# Sequence edits in a minibinder against a Wbl-type protein

The target is a 4Fe-4S Wbl-type domain-containing protein from Micrococcales.

Target sequence: MGAASKPRRTPCASCPYRTAVASGIWHEEEYAKLERYDLDMADQPAAVFVCHQGTRDVCAGWLGHRDPADLLAVRLGVISGDIDAACLTYETRVPLFPSGAEAATHGRREIEQPGEKAVTTITKIIRVRAGSAEGPVQT

Starting binder sequence: MSLKEQARAKAEEFLELKKQGRWDEALSALLDYVLITIYERAESQEELDEKFEKFKKWLRKAKKADRSSWKEVYKDAKDLLQ

This is the structural model for those sequences.
Amino acid sequence: MGAASKPRRTPCASCPYRTAVASGIWHEEEYAKLERYDLDMADQPAAVFVCHQGTRDVCAGWLGHRDPADLLAVRLGVISGDIDAACLTYETRVPLFPSGAEAATHGRREIEQPGEKAVTTITKIIRVRAGSAEGPVQT
Amino acid sequence: MSLKEQARAKAEEFLELKKQGRWDEALSALLDYVLITIYERAESQEELDEKFEKFKKWLRKAKKADRSSWKEVYKDAKDLLQ
């Protein structure tokens, strides 16, 4: 049994939950996932949001944008031993959207015509993803 | 801590919170107890998937319940775990 995944210390720079993140970085499918993860607990996906940057860390934006105890995948992961219990009390001072819906609305705004900052970020993501596992941010 | 030990701890937490009238917290402990027990007892992925769907239905009903229906919530949880 491998070591339990820990919360990432801070949200990834490209995290769609960050209020400062550029609009239009991710595909529509990624933004739709943000909304599904904020449904009532019984309707949420059971899969953990992990950081796409090649670590097993749990996405800090996901944990920090709402009470992590209301996240089904967090409860299941702690029970199974796949996720460190520190995820249940994760907090961050990084400004985050208060819901997946608000984060998704922001992200969709410029999805058809991303600005210069978004293009720079997309280029960095493509370089990093050459060896990264996918997660809820990218399917 | 083993899954059986985790389940016992949640059952004890549930009973104590219920005595104190702290129903939202009691429900949180109960749902963890149900999840742990499903995970501990399931013998296949198919059984786990079946029990998980029953858990979701149970949880939706439980979240709508008020104090006067807590006995039904608890009984439904026991029936789910059969």
């Amino acid at each position: 049994m491998g070591a339990a995944s820990k919360p990432r210390r801070t949200p990834c720079a490209s995290c769609p939950y960050r209020t400062a993140v550029a609009s239009g970085i991710w595909h529509e499918e990624e933004y739709a996932k943000l909304e599904r993860y904020d449904l009532d607990m019984a309707d949420q996906p059971a899969a953990v949001f992990v950081c796409h940057q090649g670590t097993r860390d749990v996405c800090a934006g996901w944990l920090g944008h709402r009470d992590p105890a209301d996240l089904l995948a967090v409860r299941l992961g702690v029970i199974s031993g796949d996720i460190d219990a520190a995820c249940l009390t994760y907090e961050t001072r990084v400004p985050l959207f208060p819901s997946g819906a608000e984060a998704a609305t922001h992200g969709r705004r410029e999805i058809e015509q991303p600005g210069e900052k978004a293009v720079t970020t997309i280029t960095k993501i493509i370089r990093v993803r050459a060896g990264s596992a996918e997660g809820p941010v990218q399917t | 801590m083993s899954l059986k030990e985790q389940a016992r701890a949640k059952a004890e937490e549930f009973l104590e919170l219920k005595k104190q009238g702290r129903w939202d917290e009691a429900l949180s402990a109960l749902l963890d107890y149900v999840l742990i027990t499903i995970y501990e007892r399931a013998e296949s992925q198919e059984e786990l998937d079946e029990k998980f769907e029953k858990f979701k239905k149970w949880l939706r009903k439980a979240k709508k319940a008020d104090r006067s229906s807590w006995k039904e919530v608890y009984k439904d949880a026991k029936d789910l775990l059969q």

All structures and binding outcomes described here come from computational prediction, and none has been measured.

## 1. Mutant L59S

L59S, in helix 3 of the binder, is predicted to be harmful relative to the starting design. Serine replaces a hydrophobic side chain with a small polar one that is less favorable in a helix. Neither design can be placed reliably on the target, so contacts cannot explain the difference. The starting design remains the running best.

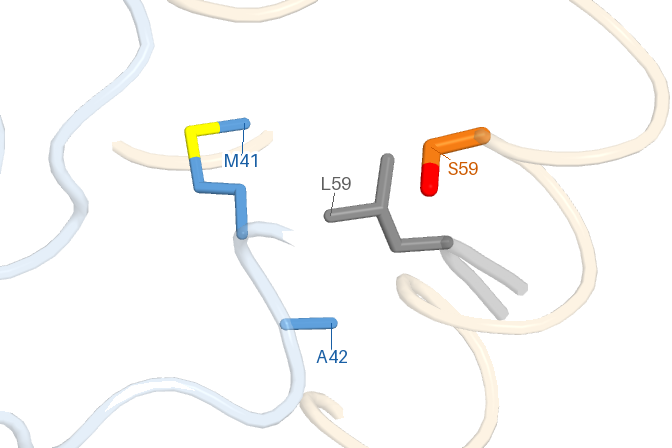
L59S is shown with target Met41 and Ala42, with the old side chain in gray, the new one in orange and target residues in blue. Here and below, any dashes link polar atoms that lie close in one sampled model; the text follows the consensus of the predictions, so the two can differ.

## 2. Mutant R60F

The R60F edit, also in helix 3, is predicted to be harmful and is dropped. It exchanges a flexible, positively charged side chain for a neutral aromatic ring. The lost charge may matter, but the binder's position is uncertain both before and after the edit.

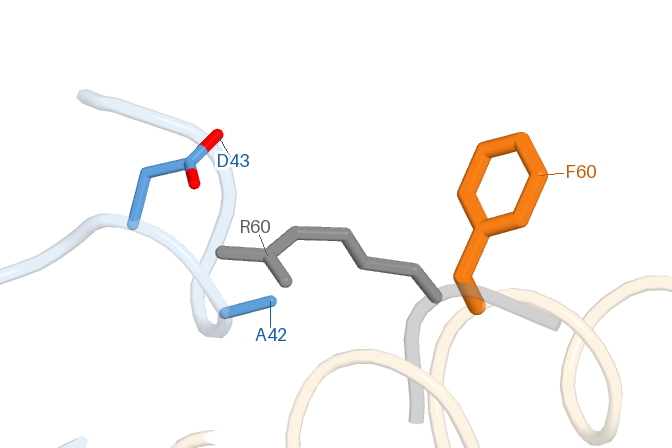
R60F is shown beside target Ala42 and Asp43.

## 3. Mutant R60H

With R60H, the predicted effect is again harmful, and binder Arg60 stays. Histidine is shorter than arginine and mostly uncharged at neutral pH. Together with R60F, this suggests a preference for a long, positive side chain, although no dependable model of either mutant complex supports the inference.

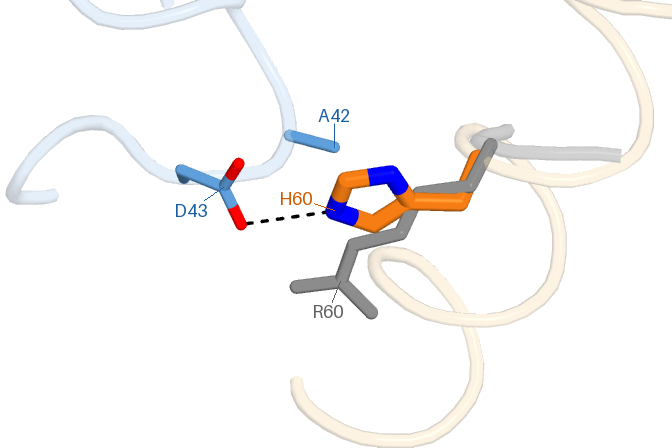
R60H appears with target Ala42 and Asp43.

## 4. Mutant L59F

L59F is predicted to be harmful, leaving the running best unchanged. Phenylalanine keeps the position hydrophobic but is bulkier than leucine, so hydrophobicity alone seems insufficient here. The binding mode is still unresolved, and no particular contact can be blamed.

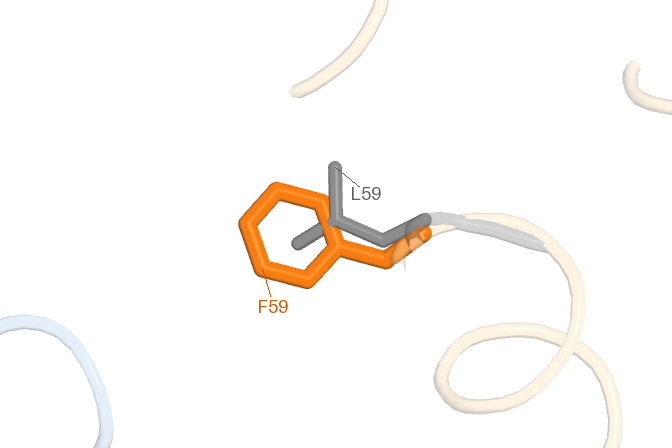
L59F is shown with the old binder laid onto the new pose and no target residue close enough to draw.

## 5. Mutant L31I

In helix 2, L31I is predicted to be very helpful, and this mutant becomes the running best. With Leu31 the binder has no well-defined position on the target, whereas with Ile31 it docks clearly and the new side chain rests against target Arg75.

Isoleucine has the same volume as leucine but branches closer to the backbone. That shape may fit better against arginine, whose aliphatic stem offers a nonpolar surface, or it may adjust packing within the binder. Without a reliable earlier complex, these explanations cannot be separated.

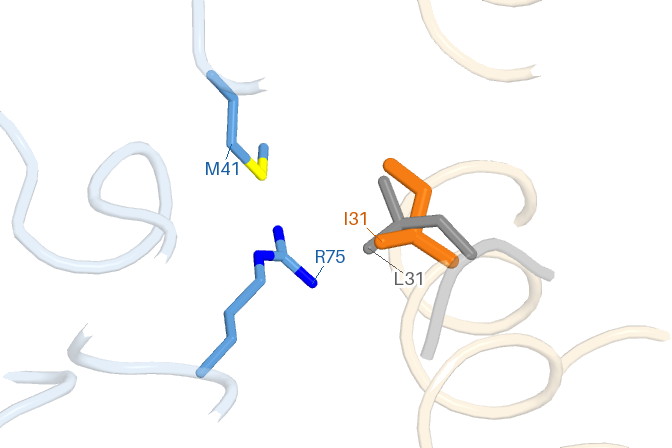
L31I is drawn with target Met41 and Arg75.

## 6. Mutant R60K

Added to the L31I design, R60K is predicted to be very harmful. In the running best, binder Arg60 lies against target Ala42 and forms a salt bridge with target Asp43, both in a loop. Lysine retains the charge, yet the complex is no longer modelled with confidence. In this background, the longer reach or broader hydrogen bonding of arginine may be needed to hold the loop. The edit is dropped.

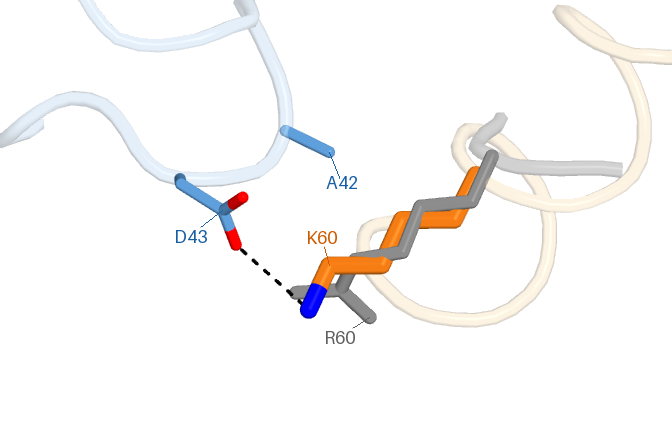
R60K is shown next to target Ala42 and Asp43.

## 7. Mutant I36Q

The helix 2 edit I36Q is predicted to be harmless, with essentially no change from the running best. Binder Ile36 contacts Ile79 on a target helix, and Gln36 does the same. The methylene groups of glutamine probably supply enough nonpolar surface for this contact. With no advantage, the edit is not carried forward.

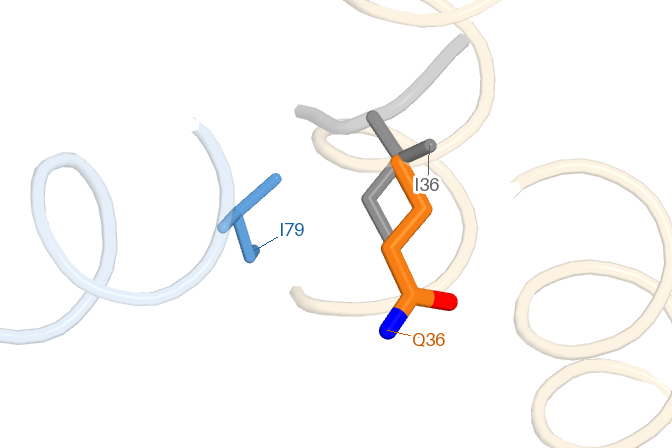
I36Q appears beside target Ile79.

## 8. Mutant L59V

L59V is predicted to be strongly harmful and is not kept. Binder Leu59 nestles against Met41 and Ala42 of the target loop, while the valine mutant has no reliable placement. Valine is shorter and less suited to a helix, so it may fall short of the loop or unsettle helix 3. Since serine and phenylalanine also fare worse in the starting background, the position appears to favor the particular size and shape of leucine.

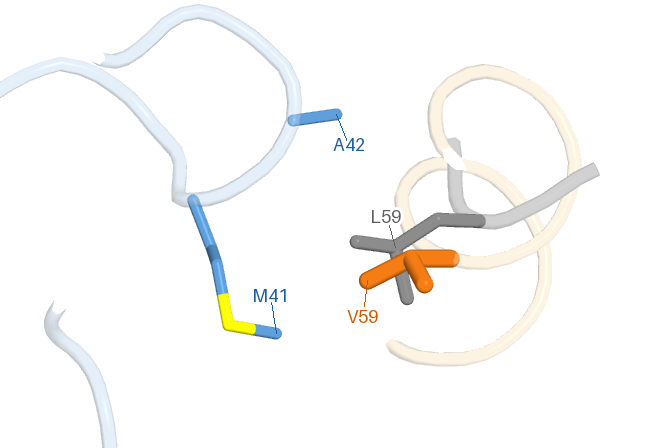
L59V is drawn with target Met41 and Ala42.

## 9. Mutant Q6V

For Q6V, in helix 1, the predicted effect is very harmful. Binder Gln6 only grazes target Ile79, yet valine leaves the whole docking arrangement uncertain. So slight a contact does not explain so large a loss, and the cause may lie within the binder. Gln6 is retained.

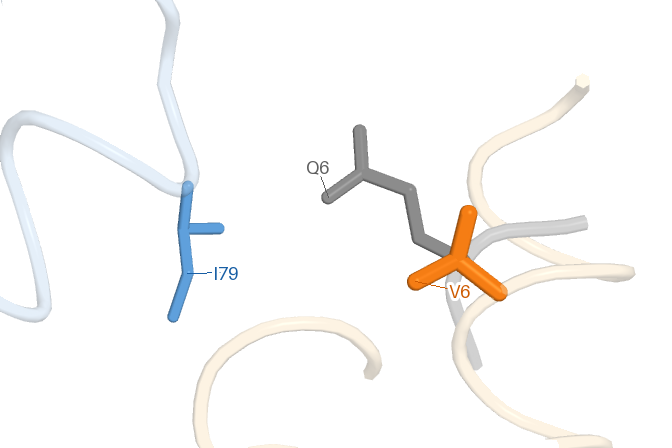
Q6V is shown near target Ile79.

## 10. Mutant Q6I

Q6I is likewise predicted to be very harmful and is discarded. The marginal contact between binder Gln6 and target Ile79 again gives way to an unresolved complex. Isoleucine and valine are both nonpolar and β-branched, so either the polarity of glutamine or its greater ease in a helix could account for both results.

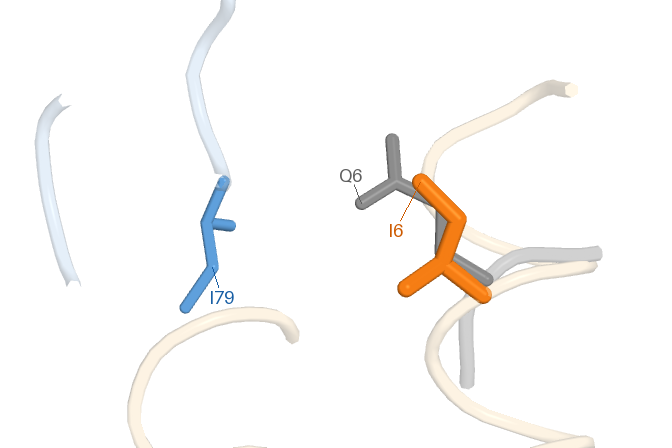
Q6I is pictured with target Ile79.

## 11. Mutant L3W

Near the start of helix 1, L3W is predicted to be strongly harmful. Binder Leu3 makes only glancing contact with target Ile79, and the tryptophan mutant cannot be positioned with confidence. The large indole ring might crowd the edge of the interface or the binder's own helices, but the contacts do not establish a cause. Leu3 stays.

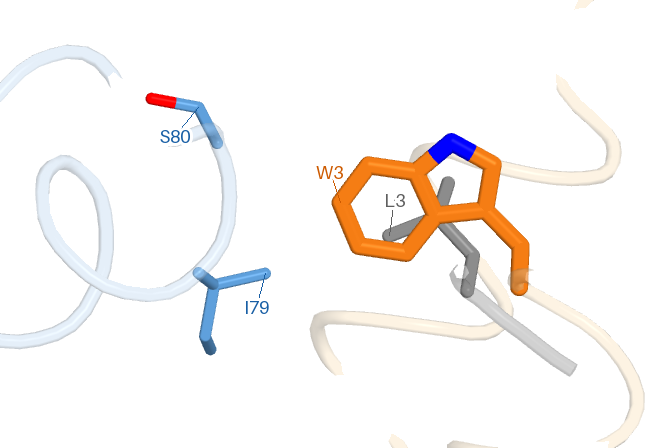
L3W is shown with target Ile79 and Ser80.

## 12. Mutant I31W

I31W is predicted to be very harmful, so the running best keeps Ile31. The isoleucine sits against target Arg75, whereas tryptophan yields no clear binding mode. Both leucine and the much larger tryptophan fare far worse than isoleucine, which suggests that this position depends on a compact side chain of a specific shape.

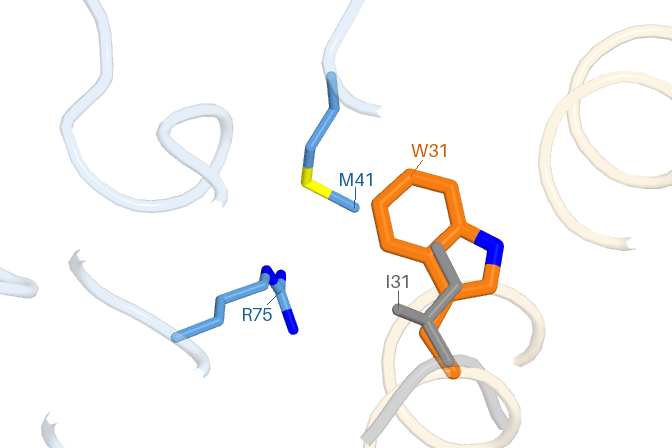
I31W appears with target Met41 and Arg75.

## 13. Mutant F52I

The helix 3 edit F52I is predicted to be helpful, making L31I/F52I the running best. Binder Phe52 touches target Leu72 and Leu76, while the smaller Ile52 touches only Leu76.

Other contacts rearrange. Binder Leu35 leaves target Ile79 and gains target Leu72 and Arg75, and binder Tyr39 loses its contact with target Leu76. Binder Lys56 gains a hydrogen bond to the backbone of target Gln44. A plausible reading is that removing the ring lets the binder settle differently on the hydrophobic face of the target helix, with Leu35 covering the surface that Phe52 gives up.

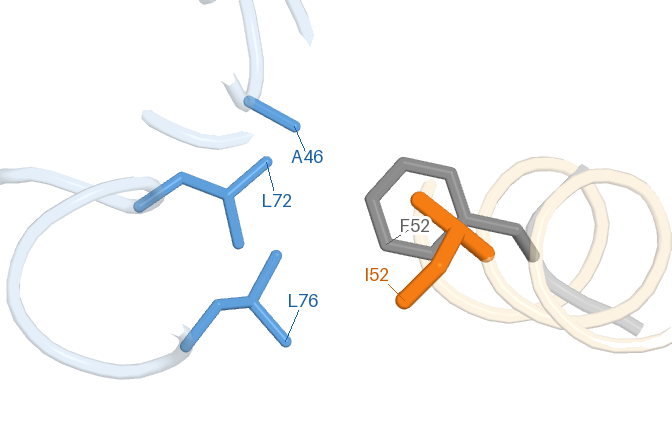
F52I is drawn with target Ala46, Leu72 and Leu76.

## 14. Mutant S28Q

S28Q, in helix 2, is predicted to be harmful and is not adopted. Binder Ser28 hydrogen bonds to target Arg75 through its backbone and side chain, and Gln28 preserves this pattern. The losses occur nearby, where binder Ile31 and Leu35 no longer meet target Arg75. The longer glutamine may hold the arginine in a different position, keeping the polar contacts at the expense of the surrounding packing.

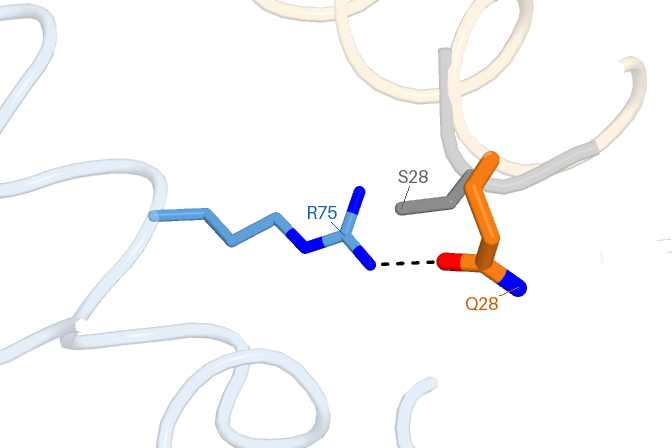
S28Q is shown beside target Arg75.

## 15. Mutant R60K

On the L31I/F52I design, R60K is predicted to be harmless, leaving the outcome about level. Like binder Arg60, Lys60 contacts target Ala42 and forms a salt bridge with target Asp43, although it lacks the arginine's hydrogen bond to the Ala42 backbone.

The same edit is predicted to be very harmful in mutant 6, which differs only at position 52. The interface with Ile52 therefore seems better able to absorb this substitution, perhaps because binder Lys56 also holds the target loop. Lysine brings no gain, and Arg60 is kept.

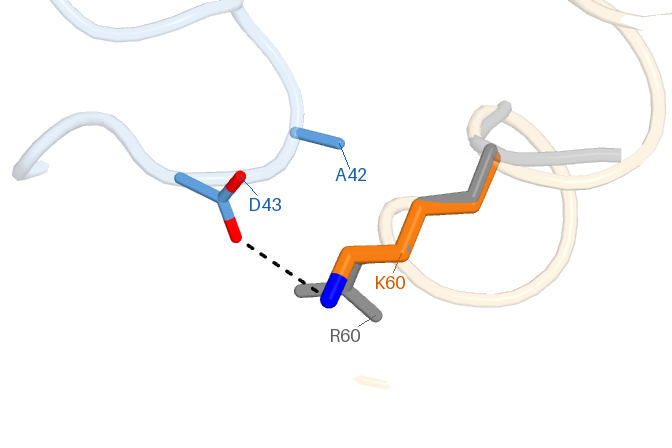
R60K is pictured with target Ala42 and Asp43.

## 16. Mutant A9E

A9E, in helix 1, is predicted to be harmless, with no appreciable change. Neither Ala9 nor Glu9 of the binder makes a consistent contact with the target, so the added negative charge probably lies clear of the interface. The edit is not carried forward.

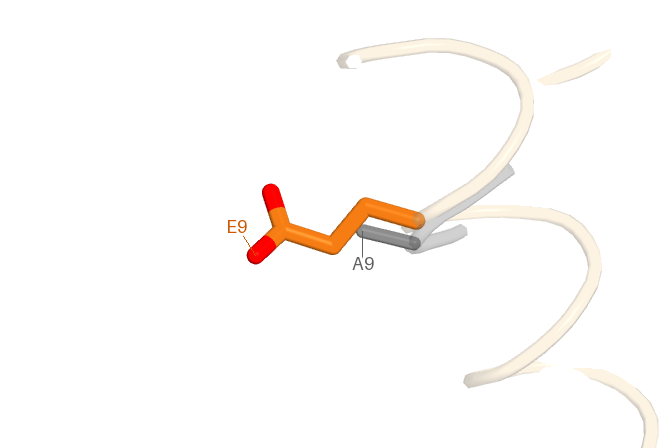
A9E is shown with no target residue near enough to draw.

## Best design and predicted preferences of the target

The best design overall is L31I/F52I, a pair of edits predicted to be very helpful relative to the starting design. Its interface is modelled with confidence.

Final binder sequence: MSLKEQARAKAEEFLELKKQGRWDEALSALIDYVLITIYERAESQEELDEKIEKFKKWLRKAKKADRSSWKEVYKDAKDLLQ

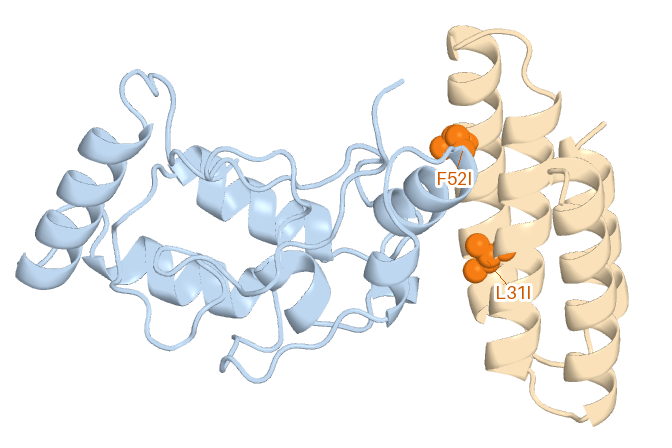
The whole final complex is shown with the target in pale blue, the binder in pale orange and the side chains that differ from the start as orange spheres.

The predictions favor a binder whose helices 2 and 3 engage both the target helix spanning Leu72 to Ser80 and the target loop from Met41 to Gln44. Around target Arg75, they favor a combination of polar and nonpolar partners: a short Ser28 for hydrogen bonding, an acidic Asp32 for a salt bridge, and Ile31 and Leu35 for packing.

The hydrophobic face of the target helix is covered mainly by aliphatic side chains. Binder Leu35 meets target Leu72 and Leu76, and binder Ile52, preferred over phenylalanine, meets Leu76. Binder position 36 accepts isoleucine or glutamine against target Ile79, while binder Tyr39 lies over target Ile79 and Ser80.

At the loop, the predictions favor binder Leu59 against target Met41 and Ala42, and a long, positive side chain at position 60 facing target Asp43, with arginine the safer choice. Binder Lys56 adds contacts with target Ala42 and the Gln44 backbone. The roles of binder Asp32, Leu35, Tyr39 and Lys56 rest on modelled contacts alone, since no mutant tests them.

The predictions argue against leucine at binder position 31, tryptophan at 3 or 31, valine or isoleucine at 6, and glutamine at 28. They also disfavor serine, valine or phenylalanine at 59, and phenylalanine or histidine at 60. Even conservative edits can have large predicted effects against this target, and their tolerance can depend on the rest of the interface.